Nanobody design against ribosomal protein eS24

The target is small ribosomal subunit protein eS24 from a Hadesarchaea archaeon.

Target sequence: MALELEIVENVENKLLQRREIKFRLRHEGMSTPSRRETKAKLAEILNVNQDLIIIQKITSLHGKAESLGIARVYESREQLESLEPKYLLNRDKPTEKAAEEAKT

Starting nanobody, numbered sequentially along the chain: QVQLVESGGGSVQAGGSLRLSCAASGYYSSITDMAWFRQAPGKGDERVAVIILEGGTTNYADSVKGRFTISQDNAKNTVYLQMNSLKPEDTALYYCASQHVTPNGRLTINWGQGTQVTVSS

This is the structural model for those sequences.
């Protein structure tokens, strides 16, 4: 069974100019998906650029091949980088090795 | 539940300064963010500045960066908007908003009534 993602809540946050997304992952017969895979799936479902999405957390549900997640979708990359804590921005960045390869 | 009272609006010539205040009062569970919005004649709302109260993180609209500063008073439930180098296009109704979590965990917004700012050439 392929990864299934369902949007549970999609609430506008006017003050921070972002959407607060609560979502559910179903991953029977597979390992818990990565943040990268989850972000890609969210981008597809929400029809937005992945660069505008940040995953706050993904938490496994008791005794199930399901997880709940919280994500935020911004109107611009600048706003995302301005408002998100650095540890989340750093978690989203390419590794130093990948960044060095991109320079070539 | 939260009441917001703006003050500090008025008329000023281009190049001048004004300082807006927004005092929050009343019962509330937790205010997480406060922001200033403006509505100019014939235009939609613009979020001018926002502050995340815990930690003091701020963000500004491009149109006001370097000229406007949002700040908070730790001793009061008050935020300020210092507006410097004002231009005629800054003419608008300025209103504040607060965002808080209700006891049942919902995110809600309270809006102020607004204070007029008019900048003449």
């Amino acid at each position: 069974m392929a990864l299934e993602l369902e949007i549970v809540e999609n609430v506008e946050n006017k003050l921070l100019q972002r959407r607060e997304i609560k979502f559910r992952l179903r991953h029977e017969g597979m390992s818990t998906p990565s943040r990268r895979e989850t972000k890609a799936k969210l981008a597809e479902i929400l029809n937005v650029n992945q660069d505008l999405i940040i995953i706050q957390k993904i938490t496994s549900l008791h005794g199930k091949a399901e997880s709940l997640g919280i994500a935020r979708v911004y109107e611009s990359r600048e706003q995302l980088e301005s408002l998100e804590p650095k540890y989340l921005l750093n978690r989203d960045k390419p590794t130093e090795k990948a960044a060095e390869e991109a320079k070539t | 539940q939260v009441q917001l009272v703006e003050s500090g609006g008025g008329s000023v010539q281009a190049g001048g300064s004004l300082r807006l205040s927004c005092a929050a009062s009343g019962y509330y569970s937790s205010i997480t963010d406060m922001a200033w919005f403006r509505q100019a004649p014939g235009k939609g709302d613009e979020r001018v500045a926002v502050i995340i109260l815990e930690g003091g993180t701020t963000n500004y609209a491009d149109s006001v960066k370097g000229r406007f500063t949002i700040s908070q008073d730790n001793a009061k439930n008050t935020v300020y908007l210092q507006m410097n180098s004002l231009k005629p296009e800054d003419t608008a109704l300025y209103y504040c908003a607060s965002q808080h979590v209700t006891p049942n965990g919902r995110l809600t917004i309270n809006w102020g009534q607004g204070t007029q700012v008019t900048v003449s050439s």

All structures and effects on binding described here are computed predictions, not measurements.

1. The first variant carries Ile52Met in CDR2 and Leu107Tyr in CDR3. In the starting design, which is the current lead, Ile52 rests against target Leu16 and Leu107 against target Asn13. Set against the lead, the variant's predicted binding is indistinguishable, and neither edit is kept. Met52 still meets Leu16, and Tyr107 hydrogen-bonds to target Asn13 and Glu20. Binder Thr58 loses its backbone hydrogen bond to target Ser82, so gains and losses may cancel.

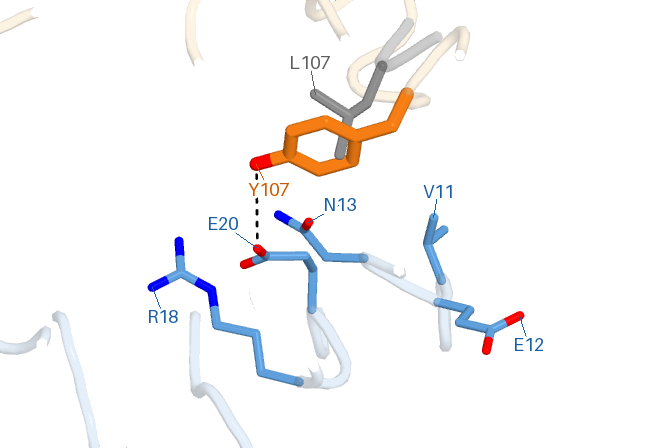
Leu107Tyr near target Val11, Asn13 and Glu20, with the old side chain gray, the new one orange and target residues blue. Dashes in these pictures mark polar contacts in a single prediction; the text counts only contacts that most of the models share.

2. Val50Ile, Thr58Ile and Asn59Ser in CDR2 come with Leu107Tyr. Val50 touches target Leu15 and Leu16, Thr58 and Asn59 hydrogen-bond to target Ser82, Asn59 also meets target Leu83, and Leu107 touches target Asn13. The edits make the nanobody a much poorer predicted binder. Ile50 keeps its contacts and Tyr107 spreads over target Val11, Asn13 and Glu20, but Ile58 only grazes Ser82 and Ser59 misses Leu83. Binder Lys65 also loses its salt bridge to target Glu78, suggesting a looser hold on that helix.

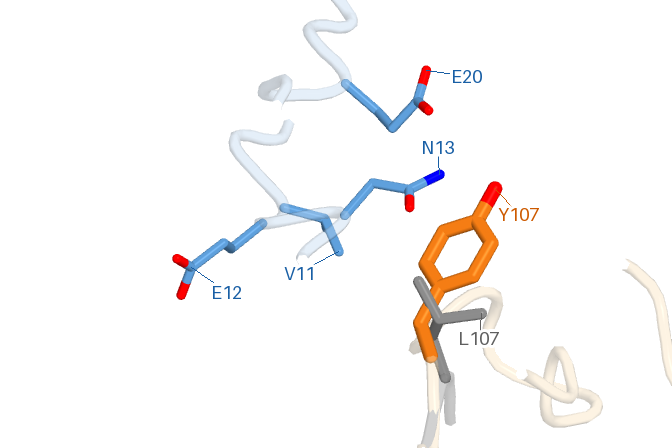
Leu107Tyr near target Val11, Asn13 and Glu20, with the old binder laid onto the new pose.

3. Consider Val50Met and Ile52Tyr, at CDR2 positions that together cover target Leu15 and Leu16. Predicted affinity is sharply lowered, and the variant has no reliable placement on the target. Both replacements are larger, so crowding at the leucines is a possible cause.

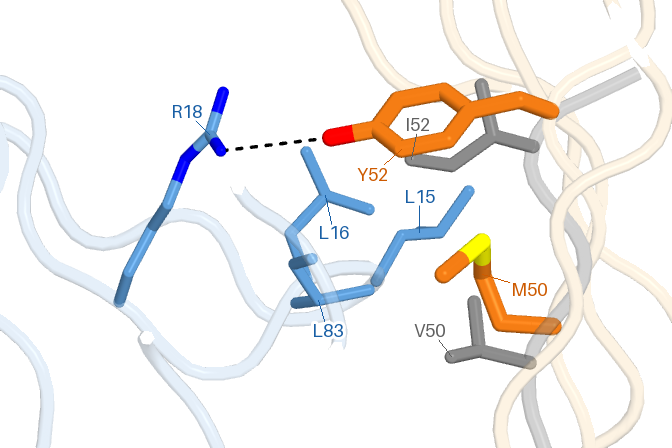
Val50Met and Ile52Tyr near target Leu15, Leu16 and Leu83.

4. Gln99Ser and Ile109Val shorten CDR3 side chains that touch target Leu15, with Gln99 also hydrogen-bonding to target Asn13. If the binder acquires them, the complex is expected to be less stable. Val109 still reaches Leu15, while Ser99 keeps only the bond to Asn13. Binder Arg47 trades its hydrogen bond to target Gln17 for one to Gln79, and other contacts shift. Thinner cover over Leu15 may contribute.

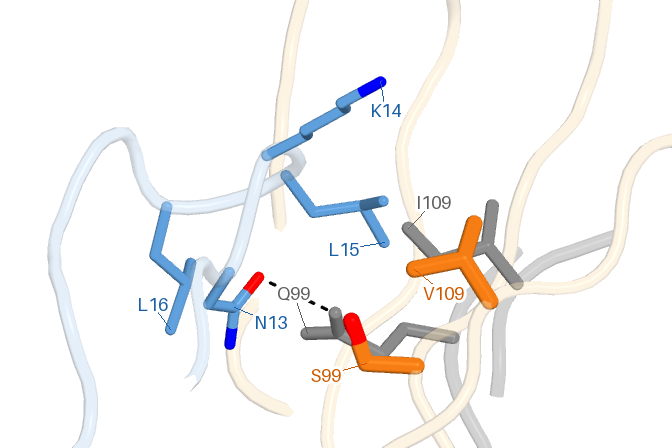
Gln99Ser and Ile109Val near target Asn13, Lys14, Leu15 and Leu16.

5. Thr57Leu changes a CDR2 residue lying against target Leu83, and Leu107Phe changes the one against target Asn13. The variant's modelled binding is superior, and it becomes the current lead. Leu57 stays on Leu83, and Phe107 lies against target Glu20. Binder Ile52 now reaches Leu83 too, and binder Asn59 adds a hydrogen bond to target Glu78. Better nonpolar cover of Leu83 is a plausible reason, though the edits are not tested separately.

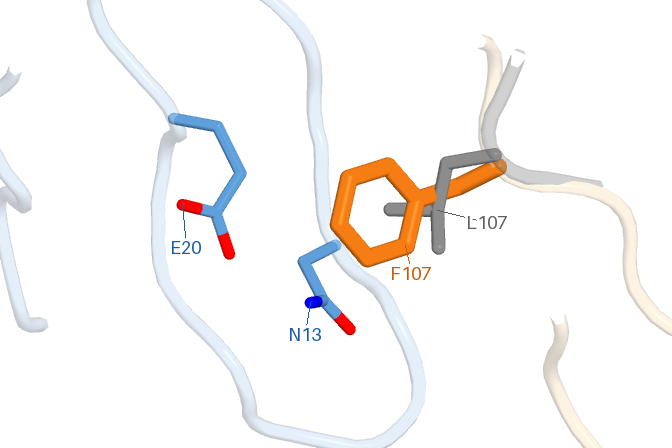
Leu107Phe near target Asn13 and Glu20.

6. This variant combines Met34Ile in CDR1 with Leu57Phe, Asn59Phe and Phe107Ile. Met34 skims target Leu15, Leu57 touches target Leu83 and Phe107 touches target Glu20, while Asn59 hydrogen-bonds to target Glu78 and Ser82. The result is a far poorer predicted binder, whose position is uncertain. Phenylalanine cannot make the hydrogen bonds of Asn59, which may matter, but any of the edits could be involved.

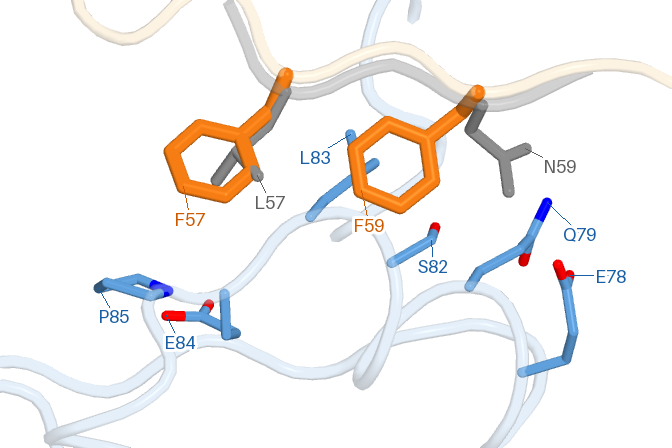
Asn59Phe and Leu57Phe near target Glu78, Ser82 and Leu83, with the variant laid onto the earlier pose.

7. Consider Gln99Glu and Val101Arg in CDR3. Gln99 bonds to target Asn13 and touches Leu15, whereas Val101 has no lasting target contact. Computed affinity is raised, and both edits pass into the current lead. Glu99 retains those contacts and adds hydrogen bonds to the backbone of target Lys14 and Leu15, and Arg101 forms a salt bridge with target Glu20. A carboxylate suits backbone NH groups and a long cation suits Glu20, so both edits may help.

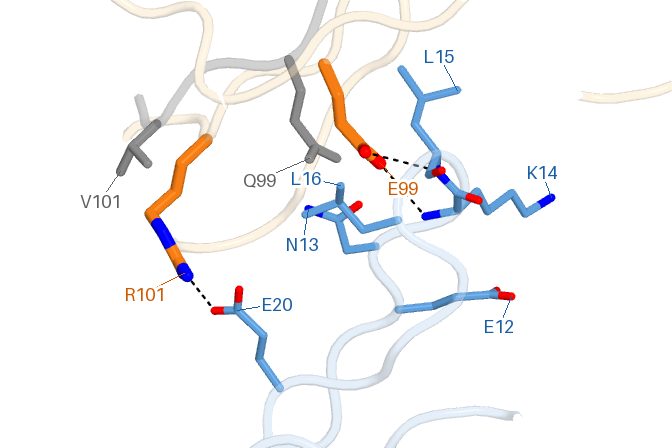
Gln99Glu and Val101Arg near target Asn13, Lys14, Leu15 and Glu20.

8. Thr58His and Asn59Leu alter CDR2, where Thr58 brushes target Ser82 and Leu83, and Asn59 bonds to target Glu78 and Ser82. With these edits, the complex is predicted to be much less stable, and no dependable pose emerges. Leucine is close to asparagine in size but has no amide, so lost hydrogen bonding is a likely factor, although His58 may share the cost.

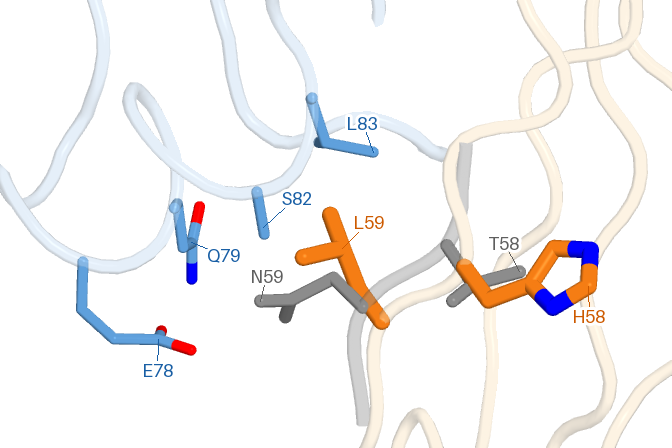
Asn59Leu and Thr58His near target Glu78, Ser82 and Leu83, with the variant laid onto the earlier pose.

9. Thr32Lys and Ala35Ile are both in CDR1. Thr32 makes no steady contact, and Ala35 sits against target Leu15. Compared with the current lead, predicted binding is far inferior, and the binder cannot be placed with confidence. Isoleucine may take up room that Leu15 needs, though the added charge at 32 is not ruled out.

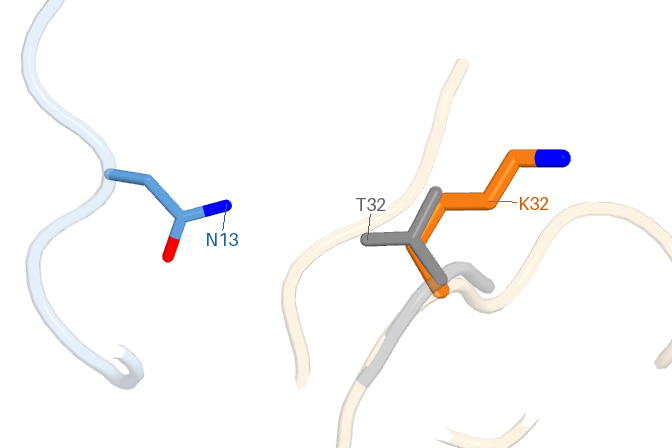
Thr32Lys near target Asn13, with the variant laid onto the earlier pose.

10. Ala35Tyr, Val50Ile, Thr58Gln and Gly105Trp all add bulk. Ala35 touches target Leu15 and Val50 target Leu16, while Thr58 lightly meets target Ser82 and Leu83, and Gly105 in CDR3 grazes target Val11. The edits make a much poorer modelled binder with an unresolved pose. Crowding at position 35 would fit both this variant and the previous one, but no contacts are available to confirm it.

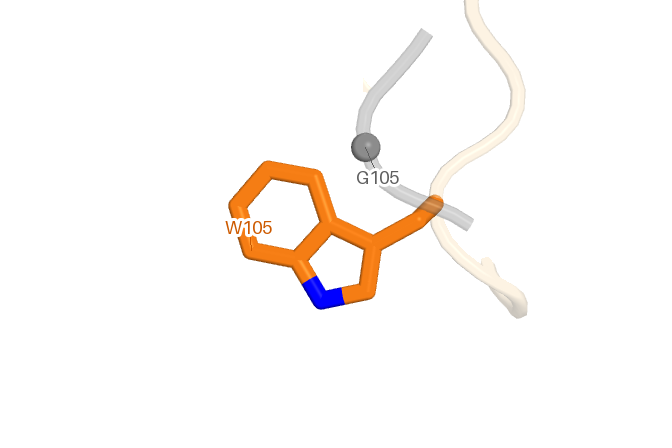
Gly105Trp, with the variant laid onto the earlier pose and no target residue close enough to draw.

11. Consider Ile52Glu, Glu99Gln, Arg101Pro and Phe107Tyr. Ile52 touches target Leu16 and Leu83, Glu99 bonds to target Asn13 and the adjoining backbone, Arg101 pairs with target Glu20, and Phe107 covers target Val11, Asn13 and Glu20. Predicted affinity is greatly lowered, with no trustworthy pose. Placing a charge between leucines and removing the salt bridge are both plausible costs.

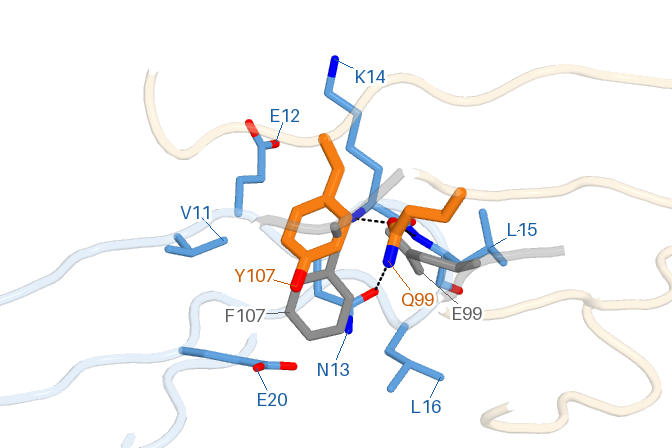
Glu99Gln and Phe107Tyr near target Val11, Asn13, Leu15 and Glu20.

12. Thr32Asp and Asp33Asn in CDR1 come with Arg101Lys and Phe107Tyr. Thr32 has no steady partner, Asp33 touches target Leu16, Arg101 pairs with target Glu20, and Phe107 covers target Val11, Asn13 and Glu20. The complex is expected to be more stable, and this variant becomes the current lead. Asp32 makes no steady contact, Asn33 stays on Leu16, and Lys101 keeps the salt bridge. Tyr107 adds hydrogen bonds to Asn13 and Glu20, while binder Glu99 loses its bonds to the target backbone. The new hydroxyl and a neutral residue beside Leu16 may both help, though Tyr107 also appears in earlier variants that bring no gain.

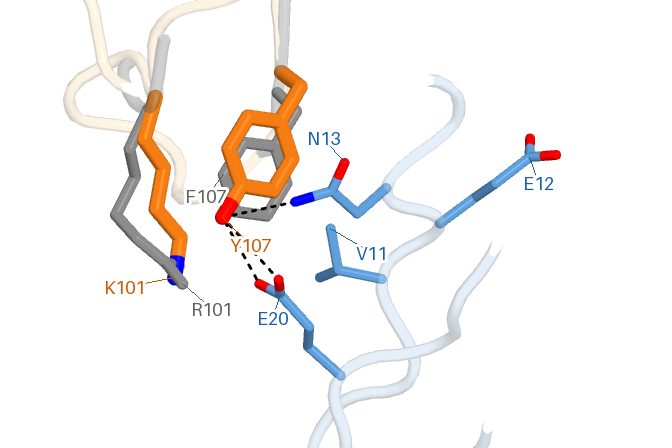
Phe107Tyr and Arg101Lys near target Val11, Asn13 and Glu20.

13. Leu57Ile is paired with Tyr107Arg. Leu57 now spans target Leu83, Glu84 and Pro85, and Tyr107 lies over target Val11, Asn13 and Glu20. Against the current lead, computed binding is far inferior. Ile57 reaches only Leu83, and Arg107 finds no stable partner despite the acidic Glu20. Binder Val50 also leaves target Leu15 and Leu16. Side-chain shape seems to count at both edited positions.

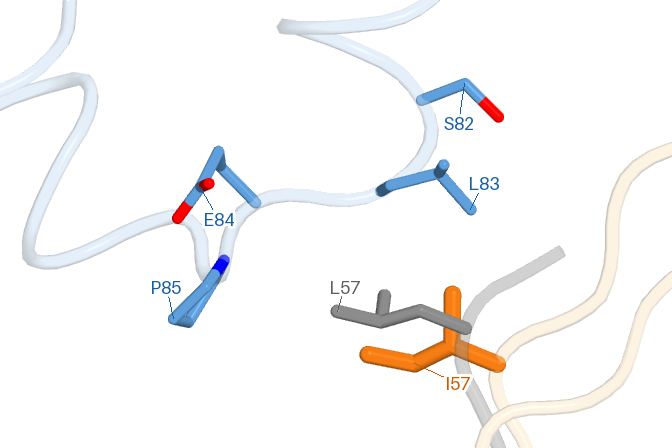
Leu57Ile near target Leu83, Glu84 and Pro85.

14. Leu57Ile, Glu99Gln, Tyr107Phe and Ile109Met are made together. Leu57 spans target Leu83 to Pro85, Glu99 meets target Asn13 and Leu15, Tyr107 bonds to target Asn13 and Glu20, and Ile109 touches target Lys14. They make the nanobody a far poorer predicted binder. Gln99 keeps its contacts, but Ile57 holds only Leu83, Phe107 merely skims its partners, and Met109 moves to Leu15. Binder Val50 and Ile52 lose leucine contacts. Since Gln99 and Phe107 coexist in an earlier lead, the cost may depend on the other edits.

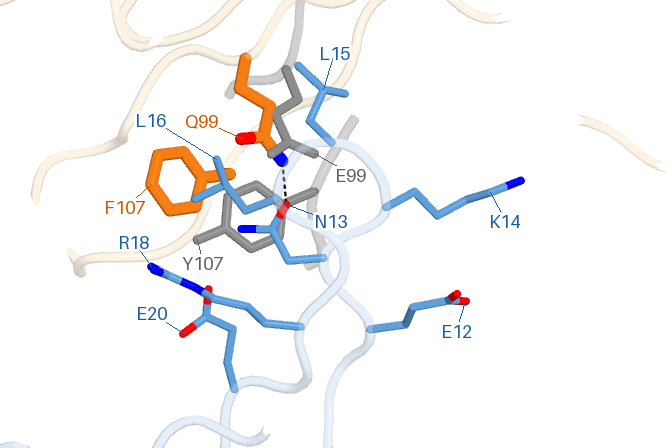
Glu99Gln and Tyr107Phe near target Asn13, Leu15 and Glu20.

15. Consider Ser98Tyr and Tyr107Ser in CDR3. Ser98 grazes target Leu15, and Tyr107 covers target Val11, Asn13 and Glu20. Modelled affinity is lowered by a large margin. Tyr98 gains nothing, and Ser107 has no steady contact, probably because its hydroxyl lacks the ring's reach. Binder Arg47 loses its bond to target Gln17, and binder Val50 leaves target Leu15 and Leu16.

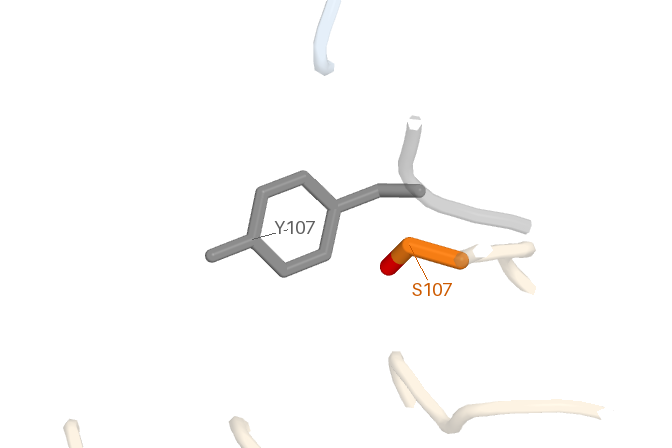
Tyr107Ser, with the old binder laid onto the new pose and no target residue close enough to draw.

16. Ser98Asp and Tyr107Lys put charges at the same positions, the first skimming target Leu15 and the second bonded to target Asn13 and Glu20. With them, the complex is predicted to be much less stable. Asp98 still only skims Leu15, Lys107 just brushes Glu20, and binder Glu99 comes close to the like charge of Glu20. The Arg47 and Val50 contacts are lost as before. A positive charge appears to be no substitute for the ring.

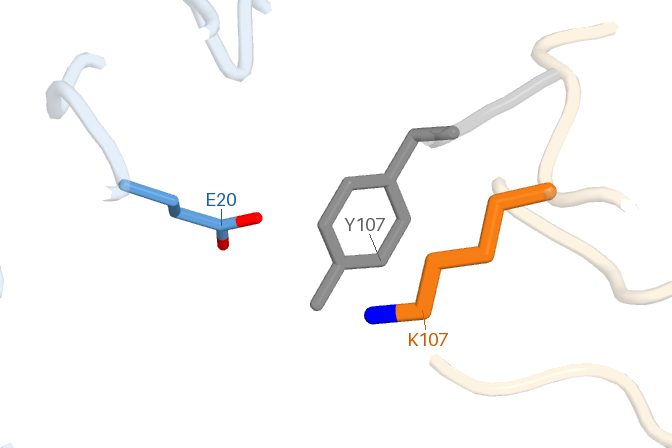
Tyr107Lys near target Glu20, with the old binder laid onto the new pose.

17. Val50Leu, Ile52Asn and Asn59Trp in CDR2 accompany Tyr107Ser. Val50 and Ile52 between them cover target Leu15, Leu16 and Leu83, Asn59 bonds to target Glu78 and Ser82, and Tyr107 bonds to target Asn13 and Glu20. Predicted binding is far inferior to the current lead's. Leu50 makes only glancing contacts, Asn52 and Ser107 make no steady ones, and Trp59 touches only target Gln79. Binder Leu57 also comes off the target. The loss probably reflects damage across the interface.

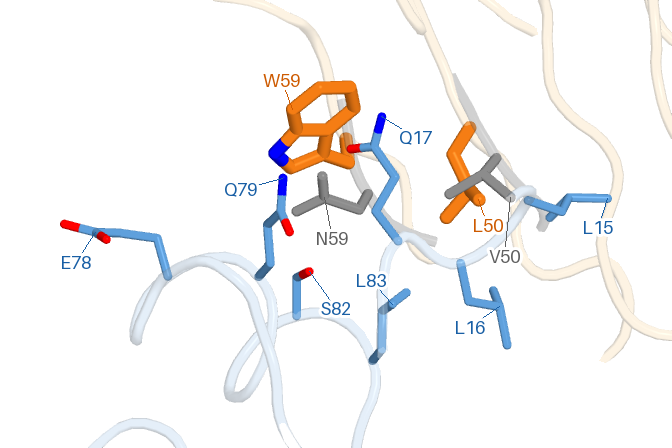
Asn59Trp and Val50Leu near target Leu15, Leu16, Gln79 and Leu83.

18. Asn33Pro replaces a residue against target Leu16, and Tyr107Gly removes the ring over target Val11, Asn13 and Glu20. The pair makes a poorer predicted binder. Pro33 touches both target Leu15 and Leu16, but Gly107 has no steady contact, and binder Ala35 and Val50 lose Leu15. Proline's nonpolar surface may partly offset the missing tyrosine, though it is not tested alone.

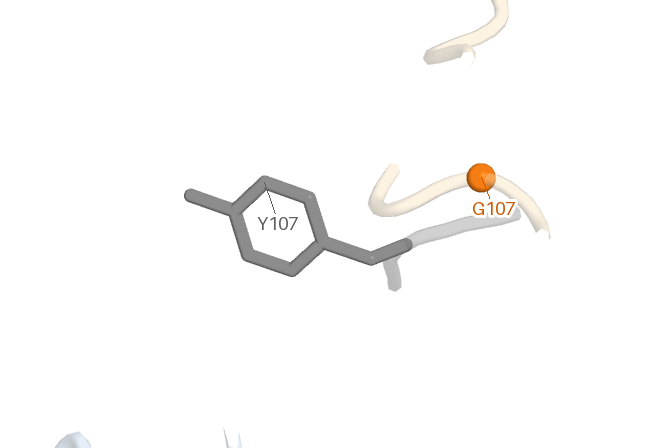
Tyr107Gly, with the old binder laid onto the new pose and no target residue close enough to draw.

The best design is variant 12, which differs from the start by Thr32Asp, Asp33Asn, Thr57Leu, Gln99Glu, Val101Lys and Leu107Tyr. Its predicted binding is far better than the starting design's, and its interface is modelled with confidence.

Final sequence: QVQLVESGGGSVQAGGSLRLSCAASGYYSSIDNMAWFRQAPGKGDERVAVIILEGGLTNYADSVKGRFTISQDNAKNTVYLQMNSLKPEDTALYYCASEHKTPNGRYTINWGQGTQVTVSS

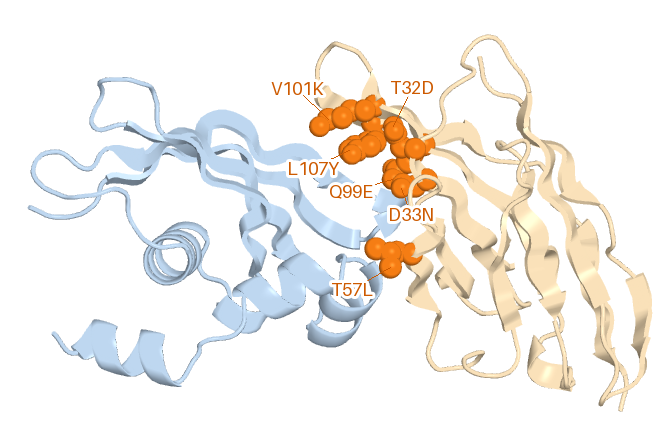
The final complex, with the target pale blue, the binder pale orange and the side chains that differ from the start as orange spheres.

The predictions favor compact, mostly nonpolar cover for target Leu15 and Leu16, supplied by binder Asn33, Ala35, Phe37, Val50, Ile52 and Ala97, with Ile109 against the neighbouring target Lys14. Framework Arg47 adds hydrogen bonds to target Gln17 and the Leu15 backbone. Around target Leu83, they favor leucine at binder position 57, asparagine at 59 to bond with target Glu78 and Ser82, and framework Lys65 paired with Glu78. On the target's strands, they favor glutamate at binder position 99 to bond with Asn13, lysine or arginine at 101 for Glu20, and tyrosine at 107, whose ring covers Val11, Asn13 and Glu20 and whose hydroxyl can hydrogen-bond there.

The predictions disfavor added bulk at binder positions 35 and 50, polar or charged residues at 52, isoleucine at 57, replacement of Asn59, and small or positively charged residues at 107. Every variant combines edits, so these preferences are inferred from the contacts and outcomes together.